The target is an acyl carrier protein from Planctomycetota, possibly a single domain of it.

Target sequence: MEDNVSIKQRIRGYIKDNVLLGDGDIPDEDTSFTETGILDSTGFLGLITFVETEFGIEISDDELDPENLETLSKISAFIQRKLEEKETTRKAS

Starting nanobody (VHH) sequence: QVQLVESGGGLVQAGGSLRLSCAASGFKLWLGEVHWYRQAPGKEREWVAAIYIFSGDTHYADSVKGRFTISRDNAKNTVYLQMNSLKPEDTAVYYCNVIIELRSGTELEYWGQGTQVTVSA

Predicted structure:
Amino acid sequence: MEDNVSIKQRIRGYIKDNVLLGDGDIPDEDTSFTETGILDSTGFLGLITFVETEFGIEISDDELDPENLETLSKISAFIQRKLEEKETTRKAS
Amino acid sequence: QVQLVESGGGLVQAGGSLRLSCAASGFKLWLGEVHWYRQAPGKEREWVAAIYIFSGDTHYADSVKGRFTISRDNAKNTVYLQMNSLKPEDTAVYYCNVIIELRSGTELEYWGQGTQVTVSA
Repeated sequence: MEDNVSIKQRIRGYIKDNVLLGDGDIPDEDTSFTETGILDSTGFLGLITFVETEFGIEISDDELDPENLETLSKISAFIQRKLEEKETTRKAS
Repeated sequence: QVQLVESGGGLVQAGGSLRLSCAASGFKLWLGEVHWYRQAPGKEREWVAAIYIFSGDTHYADSVKGRFTISRDNAKNTVYLQMNSLKPEDTAVYYCNVIIELRSGTELEYWGQGTQVTVSA
């Protein structure tokens, strides 16, 4: 099971390499991406695609919600929930 | 049920202020772009202002720049248009328009019913 620190570090790496291009500060984990100004909606959707590929999860359009995804902490918690659901479904089958 | 509801219109004297609201229900504005348009009788609909909800970027027509401010409240799923220093030529029905582009490439577009703003001399 991925822990929150590992998930956050992988997302920070993506942001540093693909959004900041090595320049600028990684946003605080509790600051909304809309407040940082580092991403637009297209860039945010690119991050979501990265998360889906990196962690092997699916994020539906209905789940694209600030309560789930607007901060690094929220994305990390959301990913953990999706991974736990995936494990529970596999074991029940 | 999907709805956009404008409110806050009314009658005001020139130099006065009004705040319009555009409240969305049944969908989240978060990744969308919100525009205000206005239409005076006998005239074509005119674009007024826009906000890109995710980034917070705002844009204004020259005729309202410096007098109108568009803003958002994501917790209330609502966009506002603060209108200051109103002039009789600002008299119109004001419409809220929301555009959301889905990852599939599908574009959703919603319009409100409009709210009347009347500015007397």

The site on the target is largely helical. It has a hydrophobic patch, including Phe44, Leu45, Leu64, Pro66 and Leu69, accompanied by acidic residues such as Asp40, Glu52, Asp61 and Asp65. The starting binder met it with Lys28, Trp30 and Leu31 in CDR1, Phe54 in CDR2 and Arg103 in CDR3. Numbering is sequential along each chain, and all mutations are in the binder. All structures and binding outcomes here were computed, and none was measured.

## Variant 1

W30L/F54E/R103Y ranked worse than the start, which remained the working design. Originally, binder Trp30 lay against the target's hydrophobic patch, Phe54 covered target Leu39 and Phe44, and Arg103 formed salt bridges with target Glu52 and Asp61. The variant could not be placed reliably, and no single mutation can be blamed.

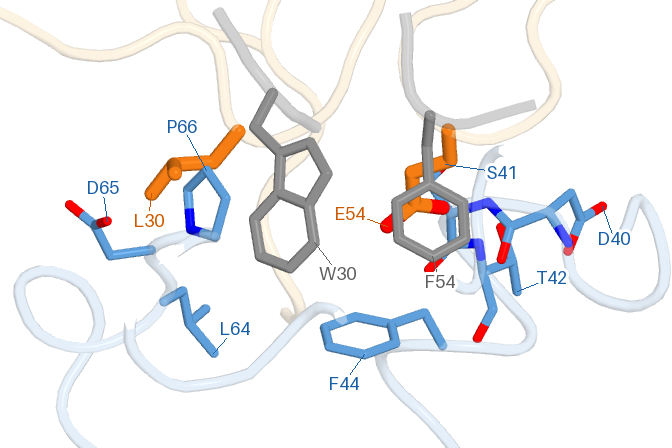
W30L and F54E laid onto the earlier pose near target Asp40, Phe44 and Leu64, with old side chains gray, new ones orange and target residues blue. In every panel, a dashed line is a polar contact in that particular model; the text counts only contacts that most of the models share.

## Variant 2

W30F/F54Y came out behind in the prediction and was dropped. Both binder positions had touched target Phe44 and both stayed aromatic, yet no dependable binding mode emerged. Having rings at both positions was apparently not enough.

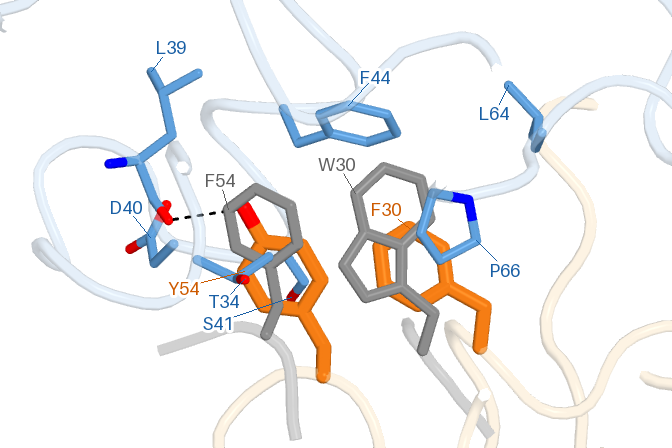
W30F and F54Y beside target Leu39, Phe44, Leu64 and Pro66.

## Variant 3

W30M/F54L was predicted to destabilize the complex, so the start was retained. The new side chains were hydrophobic but lacked the broad, flat faces that had lain against target Phe44. Lost packing is a plausible cause, though the pose was too uncertain to confirm it.

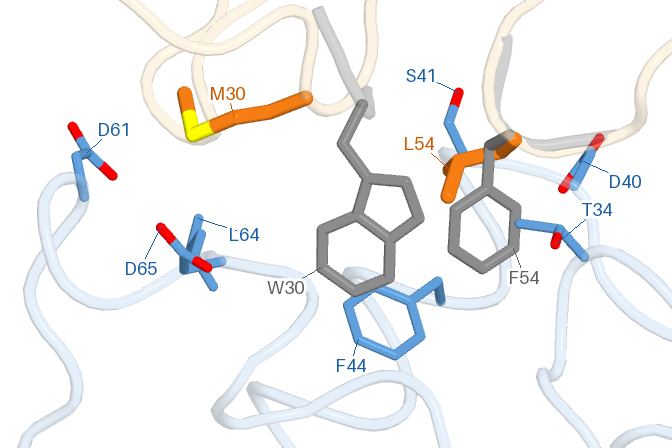
W30M and F54L superimposed on the earlier pose near target Thr34, Phe44 and Leu64.

## Variant 4

L102R/R103K ranked better and became the working design. Binder Leu102 had only grazed target Asp61, whereas Arg102 formed a salt bridge with it. Binder Lys103 kept the salt bridge to target Glu52 and the hydrogen bond to the target's Ile59 backbone, while binder Leu31 gained packing on target Ser41 and Phe44. Giving each acid its own positive partner may have helped, but neither mutation was tested alone.

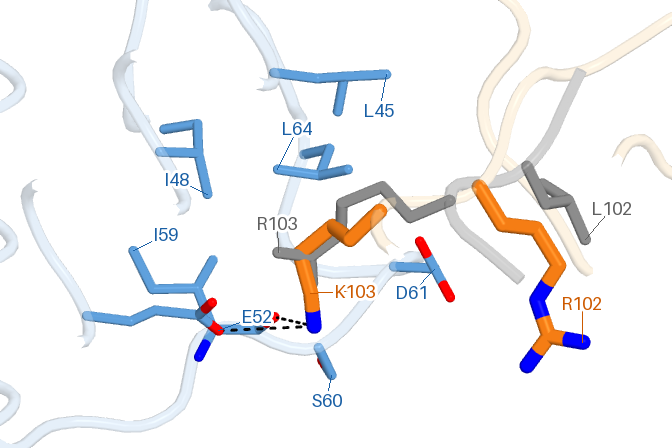
L102R and R103K with target Glu52, Ile59 and Asp61.

## Variant 5

K28Q/R102K left the ranking about level and was not adopted. Binder Lys102 preserved the salt bridge to target Asp61. Binder Gln28 gave up a salt bridge to target Asp65 but rested against that residue and neighbouring Pro66, suggesting that a charge at position 28 was dispensable.

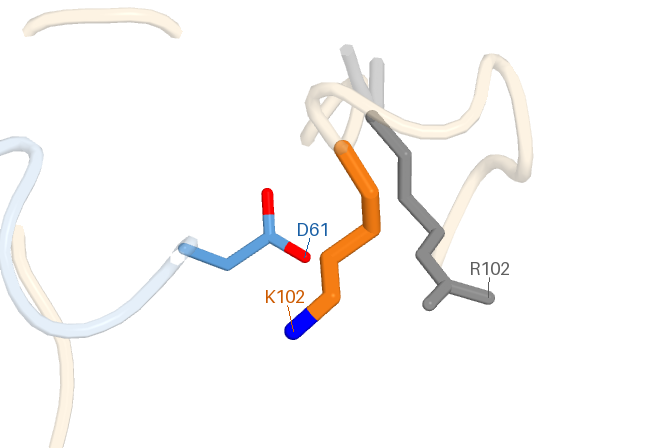
R102K next to target Asp61.

## Variant 6

With F54Y/E101Q, the prediction hardly moved and the working design stood. Binder Tyr54 added hydrogen bonds to target Thr34 and the Leu39 backbone, while binder Gln101 lost the hydrogen bond to target Thr42 and most contact with target Leu45. These effects may have cancelled. The tolerance of tyrosine here points to W30F as the likelier problem in variant 2.

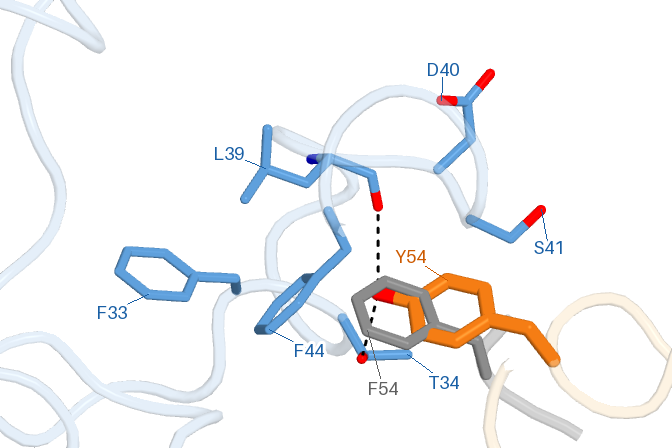
F54Y among target Thr34, Leu39, Asp40 and Phe44.

## Variant 7

W30N/K103W ranked far worse and was discarded. No trustworthy pose remained to inspect. Small, polar asparagine probably could not cover the target's hydrophobic patch as binder Trp30 had, and tryptophan at 103 had no charge to offer target Glu52.

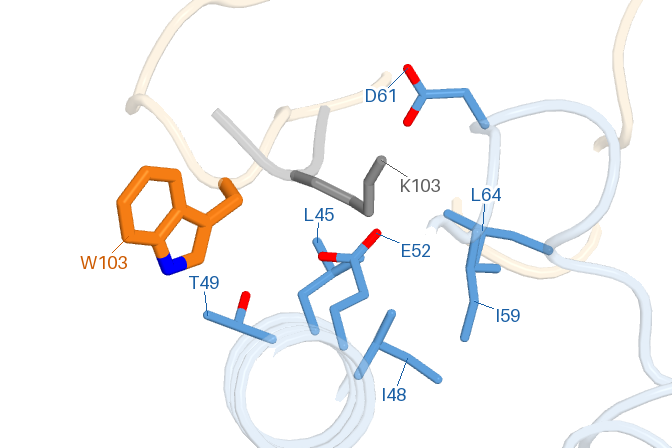
K103W laid onto the earlier pose near target Ile48, Glu52 and Ile59.

## Variant 8

The modelled interface improved with E101L, which was carried forward. Binder Leu101 gave up glutamate's hydrogen bond to target Thr42 but still packed against target Leu45, and binder Lys103 gained packing with target Ile59. A nonpolar side chain probably suits this spot because it avoids partly burying a negative charge against an already acidic protein.

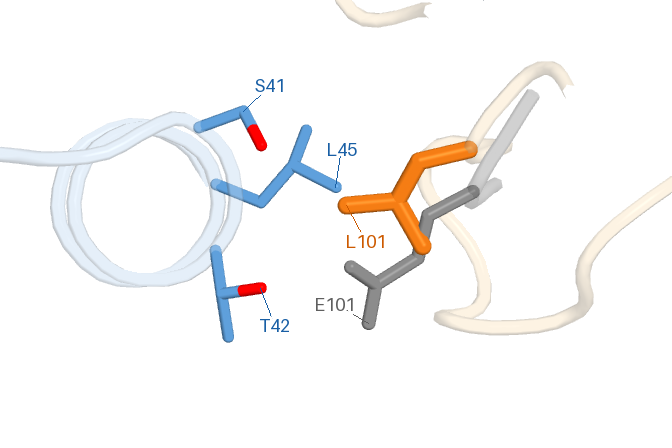
E101L facing target Ser41, Thr42 and Leu45.

## Variant 9

L31F/R102N/K103Q fell far behind in the prediction and was not kept. The neutral amides removed the charges that had paired with target Asp61 and Glu52, and phenylalanine added bulk where binder Leu31 had fitted among target Phe44, Leu45 and Leu64. Without a reliable pose or separate tests, the cause stayed unresolved.

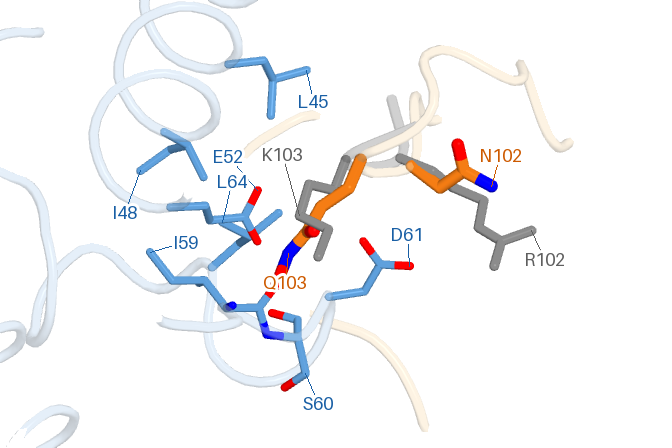
R102N and K103Q near target Glu52, Ile59 and Asp61.

## Variant 10

W30F/R102T/E109D was predicted to destabilize the complex severely and was set aside. Its placement was uncertain. Binder Glu109 had made no lasting target contact, so suspicion falls on the smaller ring at 30 and on the shorter side chain at 102, where arginine had reached target Asp61.

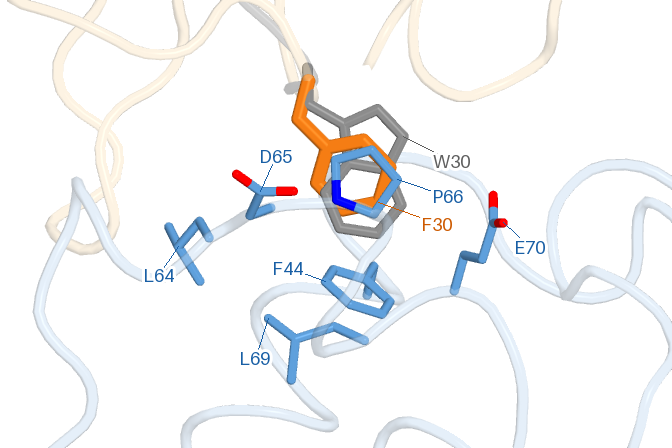
W30F with target Phe44, Leu64, Pro66 and Leu69.

## Variant 11

G26V/R102E ranked about the same, leaving the working design unchanged. Binder Gly26 had brushed target Asp62, and valine made no consistent contact. Binder Glu102 lay against target Asp61 despite their like charges. That this reversal was tolerated suggests the salt bridge at 102 mattered less than it appeared to.

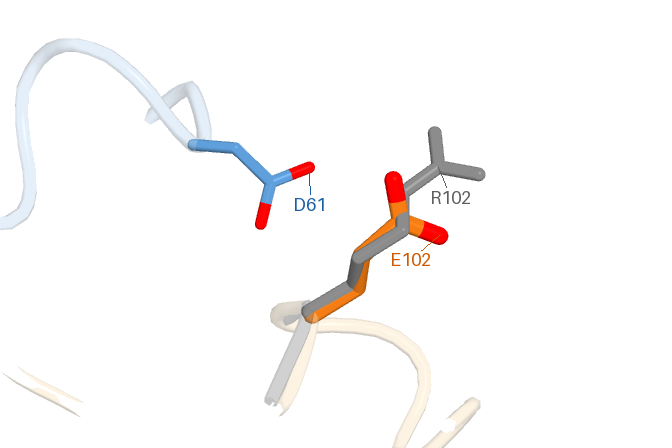
R102E alongside target Asp61.

## Variant 12

The modelled interface deteriorated with F54L/L101F, and neither mutation was kept. Binder Leu54 still reached target Phe44 but lost target Ser41. Binder Phe101 settled on target Ser41 instead of Leu45, and binder Leu31 lost its packing on both. New hydrogen bonds formed elsewhere, but may not have made up for poorer coverage of target Leu45 or the missing ring at 54.

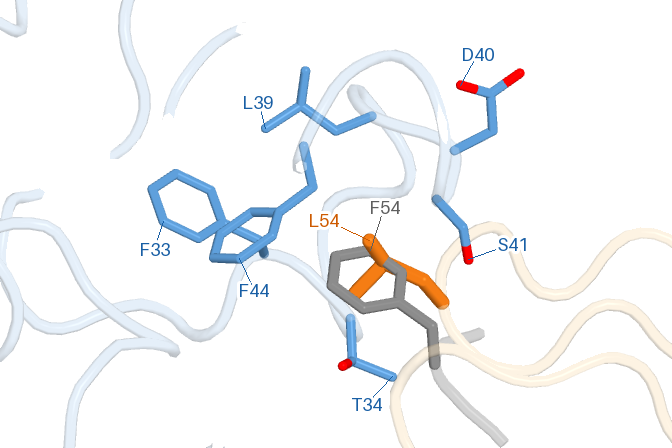
F54L among target Phe33, Thr34, Leu39 and Phe44.

## Variant 13

K28F made no appreciable difference to the ranking and was not taken up. Binder Phe28 exchanged the salt bridge to target Asp65 for packing on target Asp65 and Pro66. Binder Trp30 gained a hydrogen bond to the target's Leu64 backbone, while binder Leu31 lost touch with target Leu45. The trade appears to have been even.

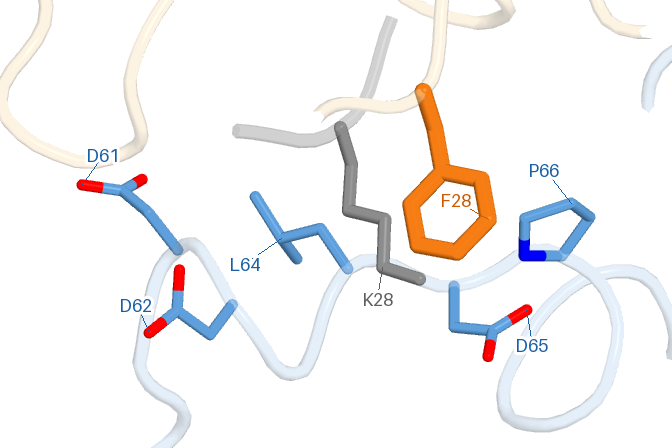
K28F near target Asp62, Asp65 and Pro66.

## Variant 14

K28F/S55Q/D57E came out ahead in the prediction and became the working design. Binder Phe28 lay across target Leu64, Asp65 and Pro66. The longer Gln55 reached target Asp40, whereas serine had only skimmed target Thr34, and binder position 57 stayed out of steady contact. Since K28F alone had been neutral, the gain seems to have needed the CDR2 changes, with Gln55 the likelier contributor.

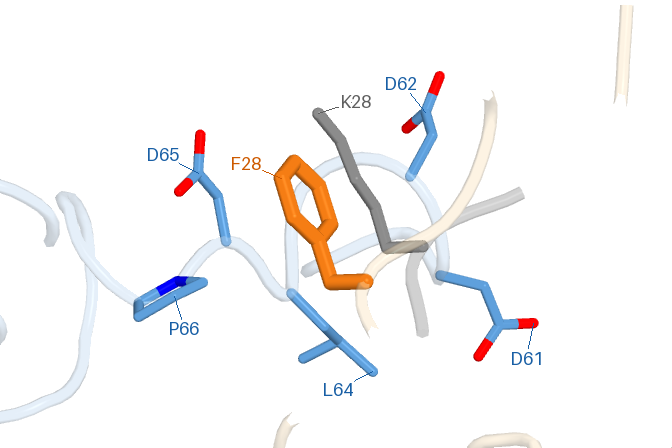
K28F against target Leu64, Asp65 and Pro66.

## Variant 15

E33T/I53V was predicted to stabilize the complex and was adopted. Neither binder position touched the target consistently before or after, so the contacts do not explain the result. Removing a negative charge may have eased repulsion from the acidic target.

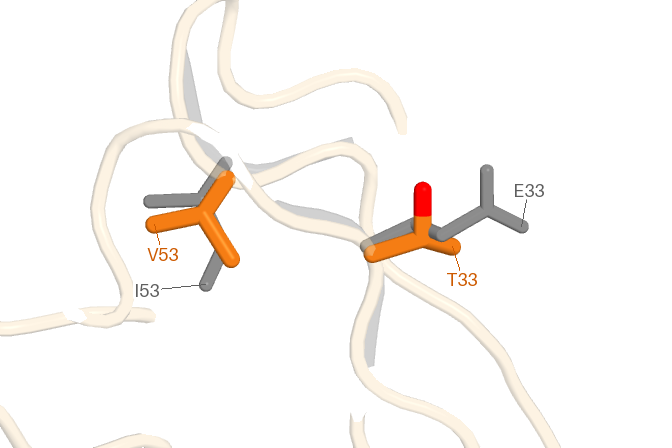
E33T and I53V, with no target residue near enough to draw.

## Variant 16

Y52E/I100L/L108E/E109N ranked better, and the whole set was carried forward. None of these positions held a steady target contact. Elsewhere, binder Gln55 gained packing on target Leu39 and a hydrogen bond to its backbone, while binder Trp30 lost packing on target Leu64. An indirect adjustment of the loops is possible, but the cause is unclear.

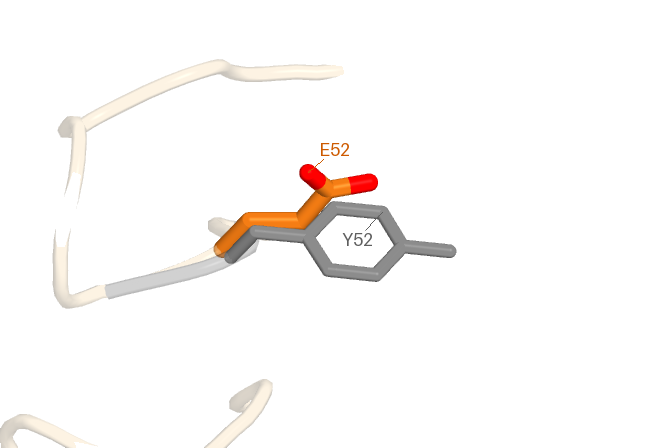
Y52E in the binder, with no target residue close enough to show.

## Variant 17

With F28K/Q55N/R102T, the modelled interface deteriorated sharply, and the working design stayed. Binder Lys28 recovered its salt bridge to target Asp65 but lost the ring's packing. The shorter Asn55 no longer reached target Leu39 or Asp40, and binder Thr102 scarcely met target Asp61. Binder Trp30 also lost its hydrogen bond to target Leu64. Several losses probably added up.

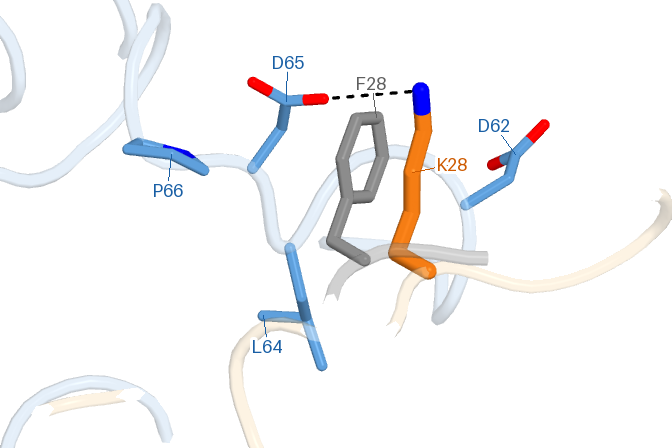
F28K beside target Leu64, Asp65 and Pro66.

## Variant 18

G26F/L31F/R102S came out far behind in the prediction and was rejected. Binder Phe26 found no steady partner, Phe31 touched the same target residues as leucine had, and Ser102 nearly lost contact with target Asp61. Crowding at 31 or insufficient reach at 102 could have contributed, though the contacts hardly explain so large a drop.

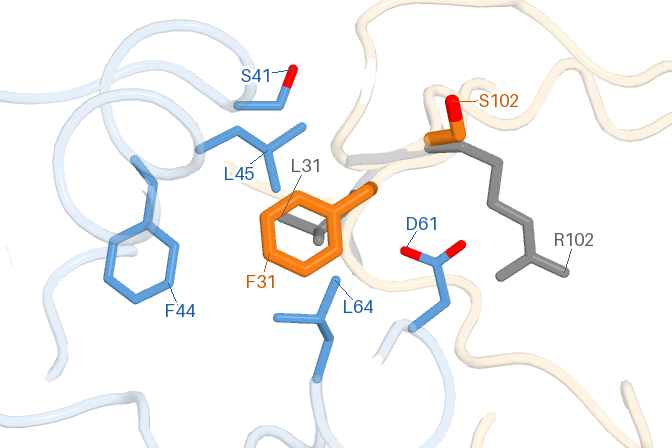
L31F and R102S with target Phe44, Leu45, Asp61 and Leu64.

## Variant 19

F28L/F54M/L101D ranked far worse and was not retained. Binder Leu28 lost target Leu64 and Pro66, and binder Met54 lost target Phe33, Thr34 and Leu39. Binder Asp101 formed a hydrogen bond to target Ser41 but left target Leu45. Reduced hydrophobic packing and a renewed negative charge at 101 are plausible causes.

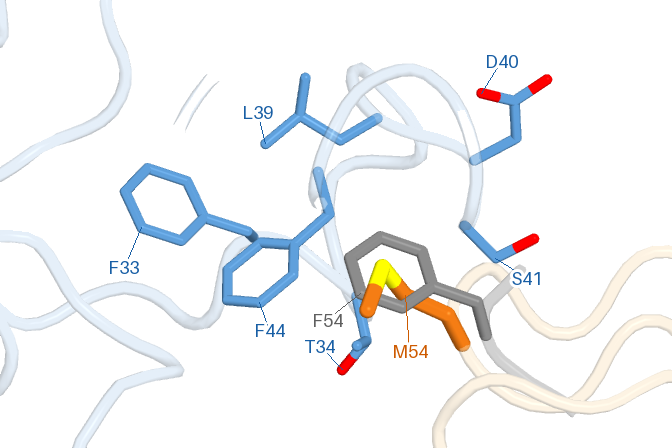
F54M among target Phe33, Thr34, Leu39 and Phe44.

## The resulting design

The best design overall was variant 16, which ranked far better than the start and had a confidently predicted interface. It carried K28F/E33T/Y52E/I53V/S55Q/D57E/I100L/E101L/L102R/R103K/L108E/E109N.

Final sequence: QVQLVESGGGLVQAGGSLRLSCAASGFFLWLGTVHWYRQAPGKEREWVAAIEVFQGETHYADSVKGRFTISRDNAKNTVYLQMNSLKPEDTAVYYCNVILLRKSGTEENYWGQGTQVTVSA

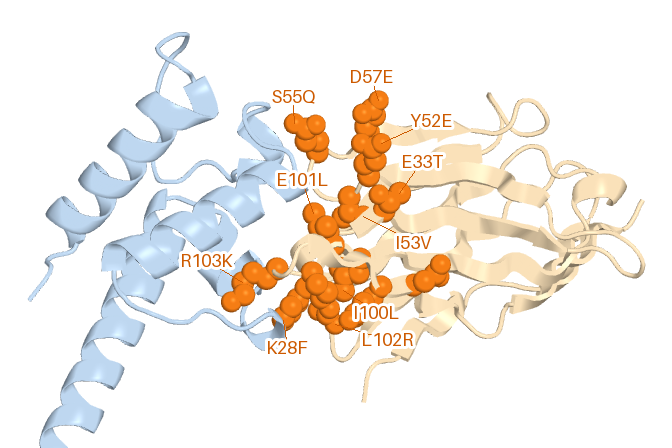
The whole final complex, with the target pale blue, the binder pale orange and side chains that differ from the start as orange spheres.

## What this target wants from a binder

The predictions favor a hydrophobic core of binder Trp30, Leu31 and Phe54 around target Phe44, with binder Leu101 covering target Leu45. Leucine in place of glutamate at 101 was the only gain isolated to one mutation. Every variant that replaced Trp30, enlarged Leu31 or removed the ring at 54 ranked lower, though always alongside other changes. Tyrosine was tolerated at 54.

Around that core, they favor binder Lys103 pairing with target Glu52 and the Ile59 backbone, and binder Gln55 reaching target Leu39 and Asp40. Binder Phe28 fitted over target Pro66 but brought no gain alone. At 102, reach toward target Asp61 may matter more than charge, since arginine, lysine and glutamate were all accommodated.

The predictions argue against short polar residues at 102, uncharged residues at 103, and acidic or possibly bulky aromatic residues at 101. They also support exploring binder positions outside direct contact, where some of the predicted gains arose.